Editing a minibinder against the antitoxin ParD

The target is antitoxin ParD from Bacteroidales.

Target sequence: MGKKNIEKEVPKYTSRLIVRLTPQLHKEIAEYAALCGLTTSAYARKRLEGKYPKQRLTDKEMEALNSLSDARGDIQKLFGFLKGRPLTERENILRSEIFMKRWRTSAEVIMNRMIEIEKYLTQ

Starting binder sequence: MFFRRRFDRFSFFFSKRDQLLGIVRSYRKLLFILQKYFDKFTSSGSAEELIKVFDEAAEGFDFDEDAEDELRKR

Computed backbone of the complex, before any changes:
Amino acid sequence: MGKKNIEKEVPKYTSRLIVRLTPQLHKEIAEYAALCGLTTSAYARKRLEGKYPKQRLTDKEMEALNSLSDARGDIQKLFGFLKGRPLTERENILRSEIFMKRWRTSAEVIMNRMIEIEKYLTQ
Amino acid sequence: MFFRRRFDRFSFFFSKRDQLLGIVRSYRKLLFILQKYFDKFTSSGSAEELIKVFDEAAEGFDFDEDAEDELRKR
């Protein structure tokens, strides 16, 4: 189990500091580390380096972020279709019923998704 | 216009959950503005005005993409 290819798993942290803590402080550090998605050791190390790790997104919040990123990408594809074209081509595309229908459909789906995400985040 | 500046203010002072909420609200506002200009354009609007709003919104979405990436960092 601990024997892997030597070159793949060279530890970066090869020195130790051992300190005694009250049980309450130990519990608080472990709880903060868990909220940040870090081991207790990693959290403590960051604090000793003068850093203050932020609470990570929960799995559901990460799913919401990924859904948001997908929706942004969908809209950016429509912006990209227009971007870089001469003004007359953009004007013709914007007057096209095919493009406007695609935009309205996509925007409505994305808007409803944003409303659902906001509702989740504010509950 | 001012879309990029709003995210600077939110990113410095709020938890990652609050920052995510701010981004969601920014996207909803951008889409609402674009929808409003679409409705105006299809009746009697200027294509130049709509194109300008699209270009400004595209910059806002690019800036918000950076904010999303920042949220994924530990």

All structures and effects described here come from computation, and none has been measured in an experiment.

1. What do Lys16→Arg, Tyr27→Trp and Phe54→Arg do to the starting binder? Prediction: Affinity falls, and the starting binder remains the parent sequence, the one on which the next edits are made. Arg16 keeps the same neighbours, and Trp27 reaches more of the target than tyrosine does. Phe54, however, lies against the target's Phe79, Leu82 and Trp103, whereas Arg54 keeps only Phe79 and sits near target Arg90, which loses its salt bridge to binder Asp55. A positive charge in this greasy patch, close to another positive charge, is the likely cost.

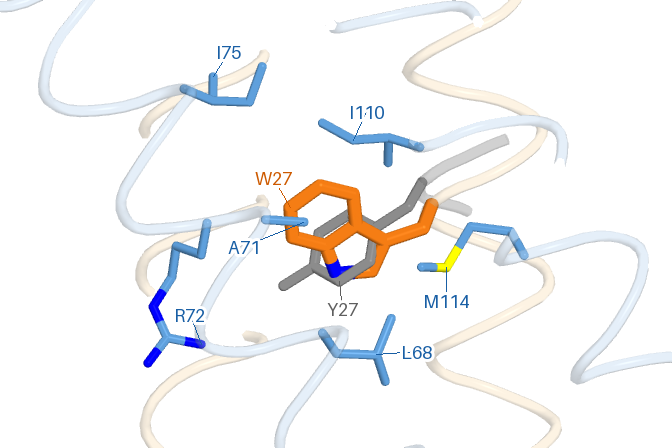
Tyr27→Trp is shown with the old side chain in gray, the new one in orange and target residues, including Leu68, Arg72 and Met114, in blue. These views use one predicted model apiece and draw its polar contacts as dashes; only those that persist from model to model count as bonds in the text.

2. How does the binder fare with Leu20→Ile and Phe54→Val? Prediction: Affinity rises, and both edits enter the parent sequence. Ile20 touches the target's Glu61, Leu65 and Leu121, just as leucine does. Val54 stays nonpolar but reaches only target Phe79. Elsewhere, binder Thr42 gains a hydrogen bond to target Arg104, and binder Arg17 trades its salt bridge with target Glu61 for a backbone hydrogen bond. These contacts do not clearly explain the gain.

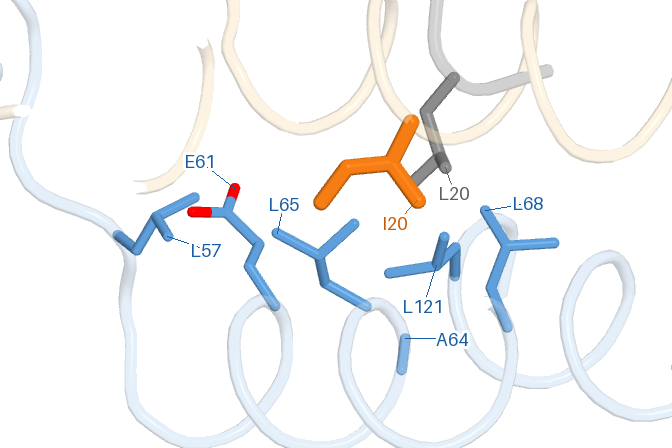
Leu20→Ile is shown beside target Glu61, Leu65 and Leu121.

3. What follows from Glu48→Thr and Glu68→Asp in the binder? Prediction: Affinity falls, so neither edit is kept. Thr48 adds a hydrogen bond to target Glu91. Asp68 retains the bonds to target Ser69 and Arg72 but fits less closely against Ser69, while binder Glu65 loses its salt bridge to that arginine and binder Thr42 its hydrogen bond. The shorter acid may strain the polar network around target Arg72.

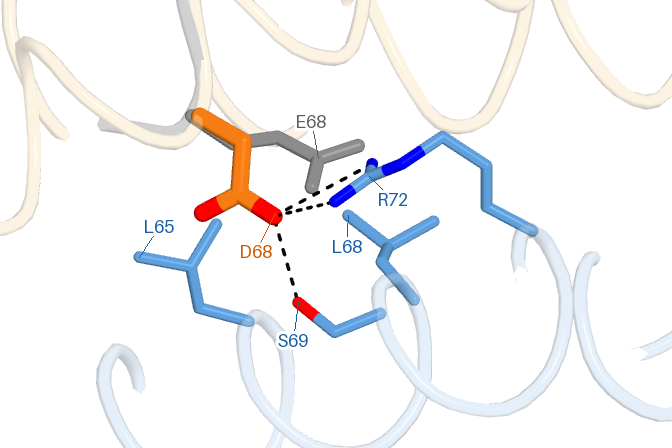
Glu68→Asp appears with target Leu65, Ser69 and Arg72.

4. What happens when the binder takes Arg5→Lys, Phe13→Lys and Ile20→Leu? Prediction: Affinity stays about level, and the parent sequence stands. Binder positions 5 and 13 have no lasting contact with the target before or after, and Leu20 meets the same residues as Ile20. Since restoring leucine makes little difference here, the gain in design 2 probably owes more to Val54.

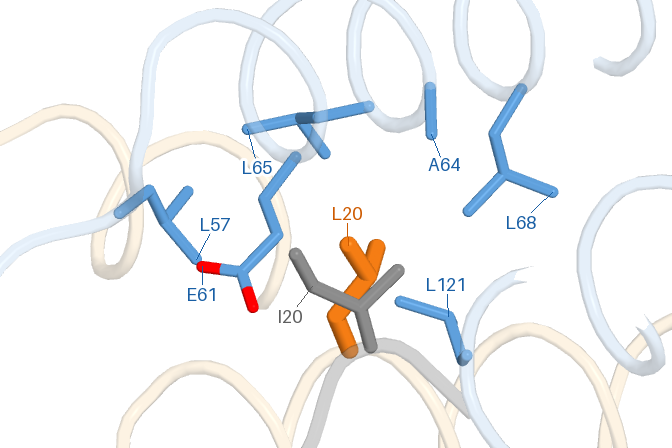
Ile20→Leu is drawn among target Glu61, Leu65 and Leu121.

5. How does the binder respond to Ile20→His and Glu68→Tyr? Prediction: Affinity falls steeply, and the edits are discarded. The binder cannot be placed reliably on the target, so its new contacts are unknown. Histidine plausibly suits the nonpolar surface of target Leu65 and Leu121 poorly, and tyrosine lacks the charge for a salt bridge with target Arg72.

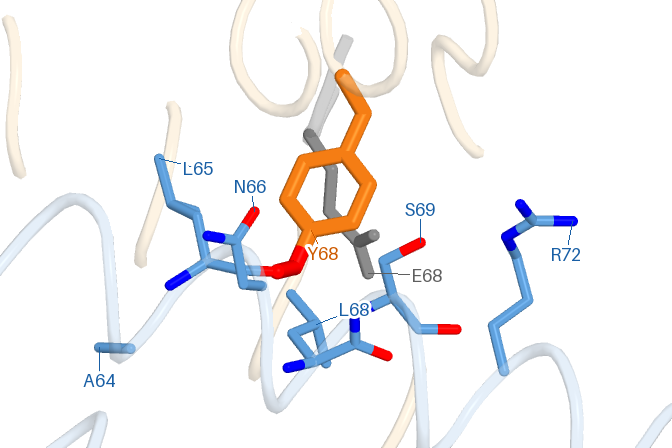
Glu68→Tyr is shown near target Leu65, Ser69 and Arg72.

6. What comes of the binder edits Ile20→Leu, Phe38→Asp and Phe41→Met? Prediction: There is a large fall in affinity, leaving the parent sequence as it is. Asp38 forms a salt bridge with target Arg104 but gives up the ring's contacts with target Met100 and Trp103. Met41 loses hold of target Leu94 and Arg95, and the binder shifts position. Leu20 is tolerated in design 4, so the loss of the aromatic rings is the likelier cause.

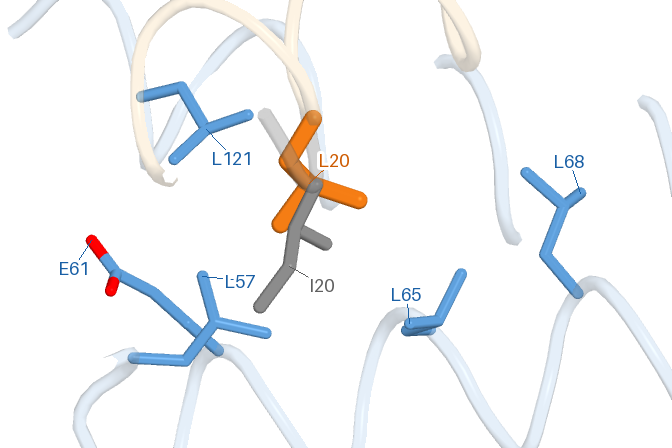
Ile20→Leu appears alongside target Leu57, Glu61, Leu65 and Leu121.

7. Where do Val24→Ile, Ala58→Ser and Glu65→Gln take the binder? Prediction: Affinity rises, making this design the parent sequence. The larger Ile24 keeps target Leu68, Met114 and Ile117 and also reaches Glu118. Unlike alanine, Ser58 rests steadily against target Phe79 and hydrogen-bonds to Lys83. Gln65 still touches target Arg72 but exchanges their salt bridge for a hydrogen bond to target Gln76. Fuller packing and new polar bonds may both help, though their shares cannot be separated.

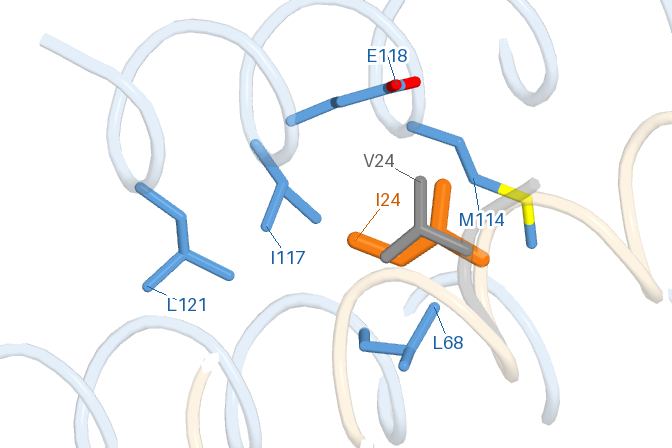
Val24→Ile is drawn with target Leu68, Met114, Ile117 and Glu118.

8. What is the effect of Arg28→Lys, Glu68→Gln and Glu70→Leu on the binder? Prediction: Affinity falls sharply, and none of the edits carries forward. No dependable bound arrangement emerges. In the parent sequence, Arg28 pairs with target Glu118, Glu68 pairs with target Arg72, and Glu70 has no stable partner on the target. Lysine preserves its position's charge while glutamine does not, which casts some suspicion on the edit at 68.

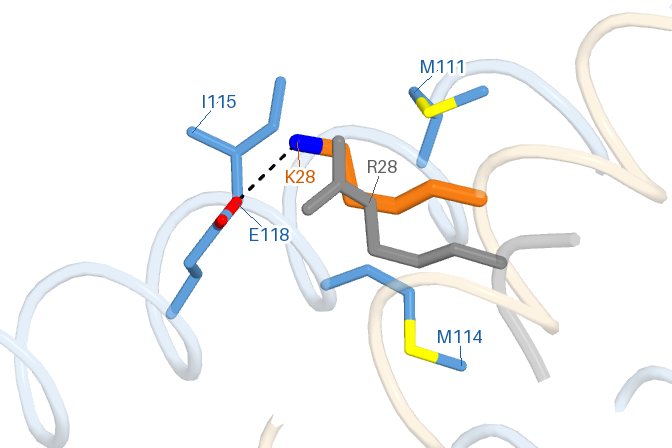
Arg28→Lys is shown beside target Met111, Met114, Ile115 and Glu118.

9. How do Asp62→Glu and Gln65→Met affect the binder? Prediction: A steep fall in affinity leaves the parent sequence in place. Both original residues hydrogen-bond to target Gln76. Glu62 instead pairs with target Lys83, and Met65 touches Gln76 without that bond, although its backbone bonds to target Arg72. Binder Ile23, Ile24 and Tyr27 also lose contacts. Depriving the target's glutamine of its polar partners may cost more than the new salt bridge returns.

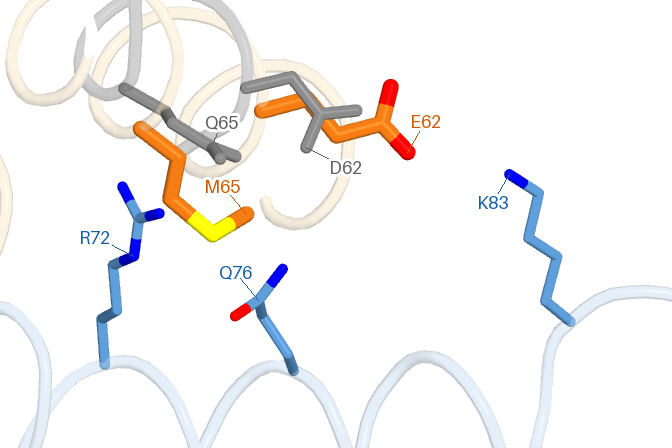
Gln65→Met and Asp62→Glu appear with target Arg72, Gln76 and Lys83.

10. What if the binder carries Phe12→Leu and Leu50→Glu? Prediction: Affinity falls, and both edits are dropped. Leu12 loses the contact that phenylalanine makes with target Tyr52. Glu50 stays against target Leu94 and adds a salt bridge to Arg90, but puts a charge where a nonpolar side chain lay. Either the missing ring or the cost of partly burying an acid could account for the result.

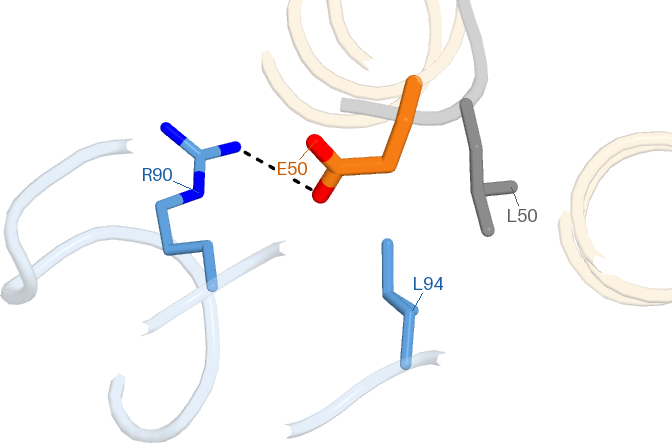
Leu50→Glu is drawn next to target Arg90 and Leu94.

11. What do Phe38→Val and Glu68→Asp mean for the binder? Prediction: Affinity falls, so the parent sequence is retained. Val38 keeps target Met100 and Trp103 and meets Arg104, but no longer reaches Leu94. Asp68 holds only the hydrogen bond to target Ser69, losing Leu65 and the salt bridge with Arg72. Both side chains may be too short, in keeping with the aspartate in design 3.

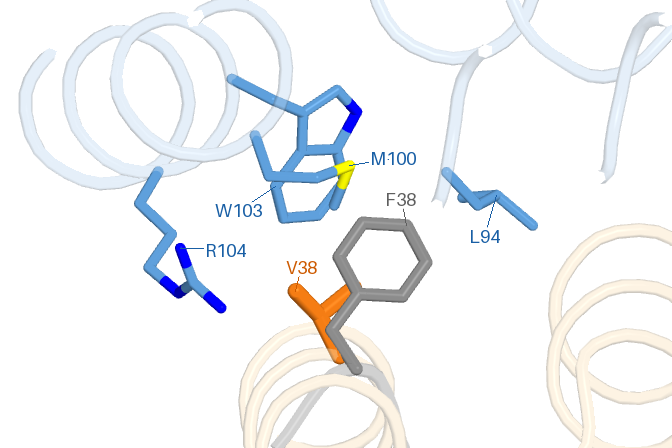
Phe38→Val is shown among target Leu94, Met100, Trp103 and Arg104.

12. How does a binder with Ala47→Gly and Glu68→Met compare? Prediction: Its affinity falls far below that of the parent sequence, which stays. Gly47 only grazes target Glu91, and glycine tends to loosen a helix. Met68 lies against target Leu65 and Leu68 but makes neither of glutamate's bonds to Ser69 and Arg72. Nonpolar contact seems a poor substitute for those bonds, though glycine may share the blame.

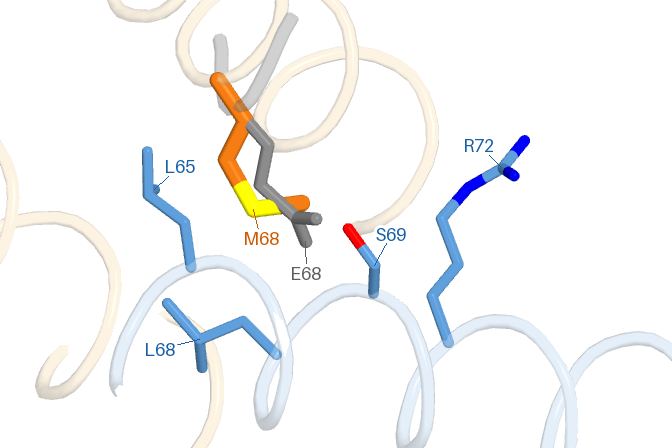
Glu68→Met appears beside target Leu65, Leu68, Ser69 and Arg72.

13. What results from Phe13→Leu, Arg28→Lys and Asp55→Gly in the binder? Prediction: Affinity is essentially unchanged, and the edits are not adopted. Position 13 still has no steady target contact. Lys28 loses target Ile115 but preserves the salt bridge to Glu118. Gly55 gives up the salt bridge to target Arg90, which therefore looks dispensable here. The tolerance of Lys28 also suggests that the other edits drive the result in design 8.

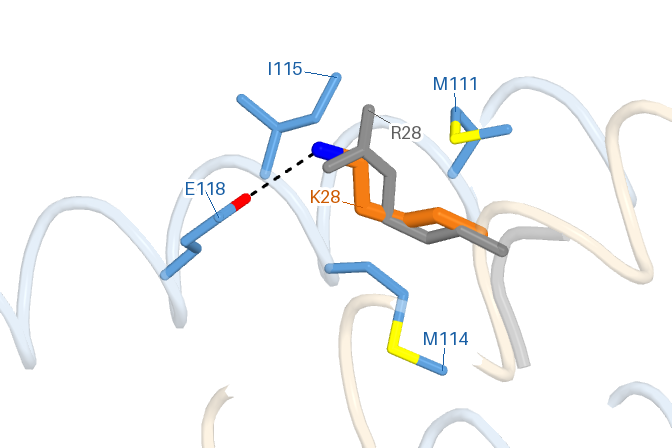
Arg28→Lys is drawn with target Met111, Met114, Ile115 and Glu118.

14. What happens with the binder edits Arg17→Ala, Phe41→Leu and Leu71→Met? Prediction: Affinity falls a long way, and the design is set aside. Ala17 loses arginine's contacts with target Glu61. Leu41 swaps target Leu94 for Met100, and Met71 moves from target Leu65 to Leu57. The binder settles differently, with its Ile20 and Leu21 losing contacts too. The original side chains may help seat the helices, but no single edit can be held responsible.

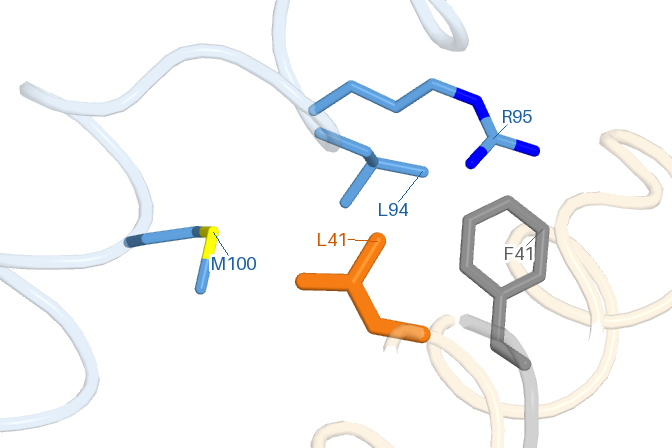
Phe41→Leu is shown near target Leu94, Arg95 and Met100, with the old binder laid onto the new pose.

15. How do Gln35→Trp, Phe38→Trp and Phe61→Tyr change the binder? Prediction: Affinity falls heavily, and the parent sequence is kept. The complex is too uncertain to read new contacts from. Beforehand, Gln35 only brushes the target, Phe38 fits against target Leu94, Met100 and Trp103, and Phe61 against target Ile75 and Phe79. Every edit adds bulk, so crowding is a reasonable guess.

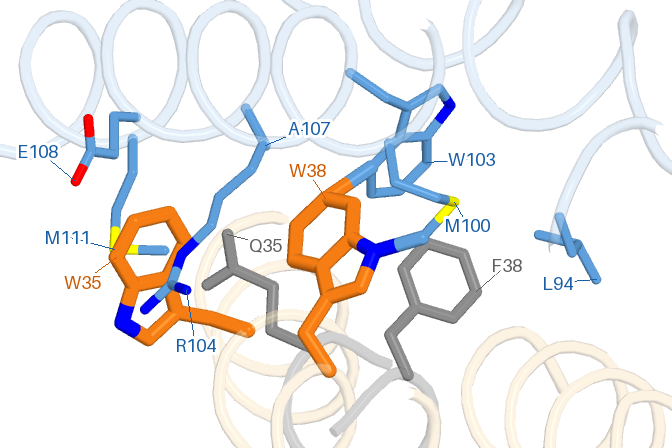
Phe38→Trp and Gln35→Trp appear with target Met100, Trp103, Arg104 and Ala107.

16. What do Lys16→Pro and Arg25→Leu do to the binder? Prediction: Affinity rises, and the parent sequence takes both edits. Pro16 touches target Gln55 and Leu57 as lysine does, while Leu25 gives up a faint contact with target Glu118. Binder Arg74 now meets target Leu57 and hydrogen-bonds to the backbone of Gln55, although binder Arg28 and Ile51 lose some contacts. Proline may steady the beginning of the binder's second helix, but the contacts at the edited sites do not explain the gain.

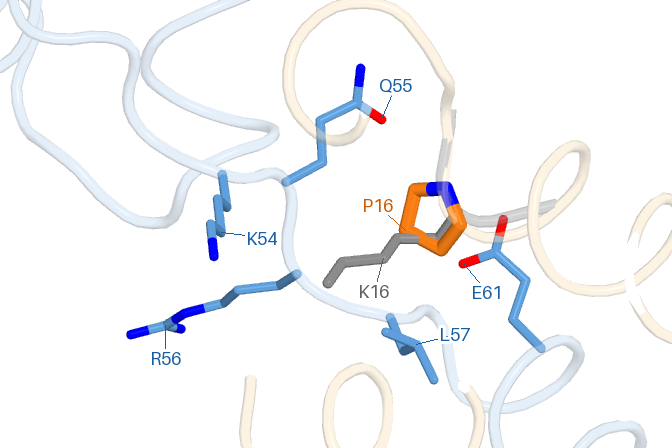
Lys16→Pro is drawn beside target Lys54, Gln55 and Leu57.

17. How does the binder do with Tyr27→Gln and Ala47→Met? Prediction: Affinity falls, so neither edit goes forward. Gln27 hydrogen-bonds to target Arg72 and keeps Met114, but loses the ring's packing against Leu68 and Arg72. Met47 extends beyond target Glu91 to Leu94 and Arg95, while binder Asp62 loses its bond to target Gln76. The broad aromatic face at 27 may be worth more than the added contacts.

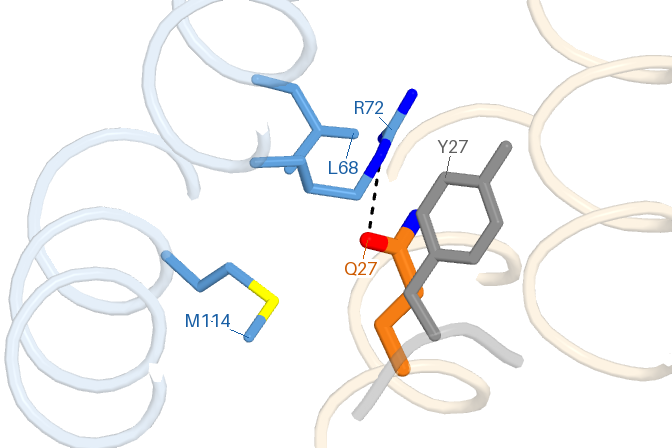
Tyr27→Gln is shown with target Leu68, Arg72 and Met114.

18. What follows when the binder has Arg17→Lys and Arg72→Lys? Prediction: Affinity holds roughly steady, and the parent sequence keeps its arginines. Lys17 preserves the backbone hydrogen bond to target Glu61. Lys72 keeps target Leu65 and Ser69 but loses the bond to Asn66 and lies near the target's own positively charged Arg72. A new salt bridge from binder Glu70 to target Lys54 may offset that.

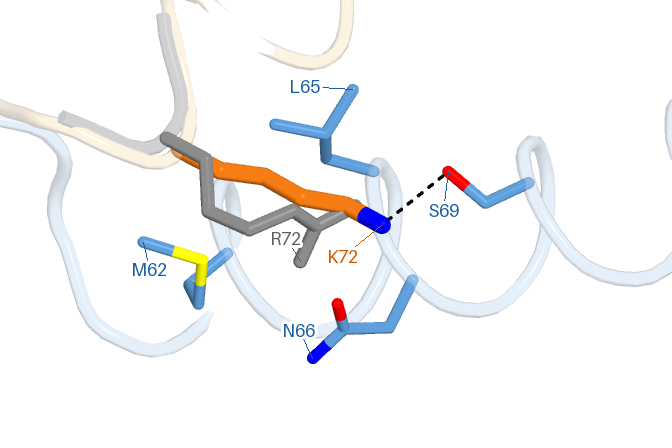
The binder's Arg72→Lys appears near target Leu65, Asn66 and Ser69.

19. What is the outcome of Arg17→Gln and Thr42→Tyr in the binder? Prediction: Affinity falls by a wide margin, and both edits are left behind. Gln17 keeps the backbone hydrogen bond to target Glu61 but loses the packing there and the bond to the backbone of target Leu121. Tyr42 abandons target Arg104 for Ser96, Glu97 and Met100, and binder Gln65 loses its bond to target Gln76. The lost charge at 17, as in design 14, or the extra bulk at 42 could be responsible.

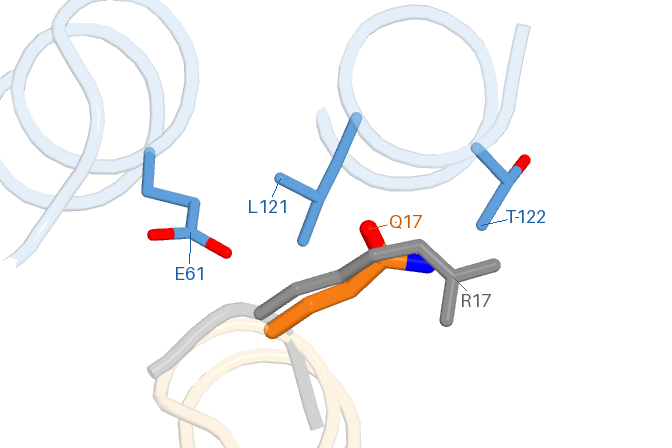
Arg17→Gln is drawn alongside target Glu61, Leu121 and Thr122.

The best binder overall is design 16, whose predicted affinity is far above that of the start and whose interface is modelled with confidence. It carries Lys16→Pro, Leu20→Ile, Val24→Ile, Arg25→Leu, Phe54→Val, Ala58→Ser and Glu65→Gln.

Final binder sequence: MFFRRRFDRFSFFFSPRDQILGIILSYRKLLFILQKYFDKFTSSGSAEELIKVVDEASEGFDFDQDAEDELRKR

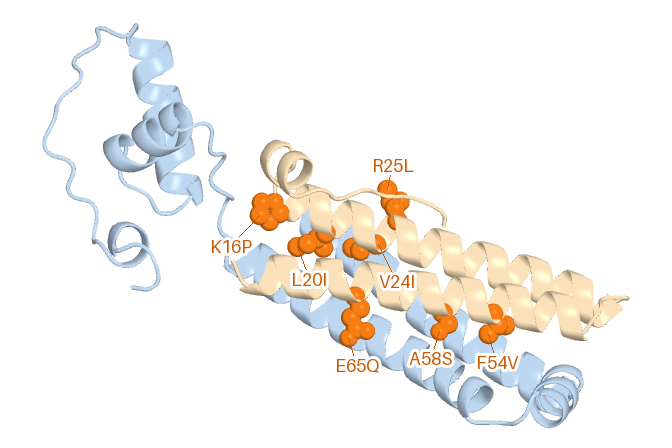
The whole final complex is shown with the target in pale blue, the binder in pale orange and the side chains that differ from the start as orange spheres.

What does this target want from a binder? Every design combines edits, so the preferences at single positions are inferences. The predictions favor a nonpolar stripe along the binder's second helix. That means isoleucine or leucine at 20 against target Leu65 and Leu121, and isoleucine at 24 with tyrosine at 27 against target Leu68 and Met114. Phenylalanines at 38 and 41 cover the patch formed by target Leu94, Met100 and Trp103. At 54, on the third helix, a small nonpolar side chain against target Phe79 appears sufficient.

Among polar positions, the predictions most consistently favor glutamate at 68, which has the length and charge to engage target Ser69 and Arg72. Every design that replaces it loses predicted affinity. They also favor hydrogen-bonding side chains at 62 and 65 for target Gln76, serine at 58 for target Lys83, and positive charges at 17 and 28, near target Glu61 and Glu118, where arginine and lysine perform similarly. Proline at 16 and leucine at 25 are favored as a pair.

The predictions argue against charges at the binder's nonpolar positions 38, 50 and 54, against shrinking or enlarging Phe38, and against trading the polar bonds at 65 and 68 for nonpolar contact. A new salt bridge is not enough by itself to justify an edit, since several designs gain one while their predicted affinity falls.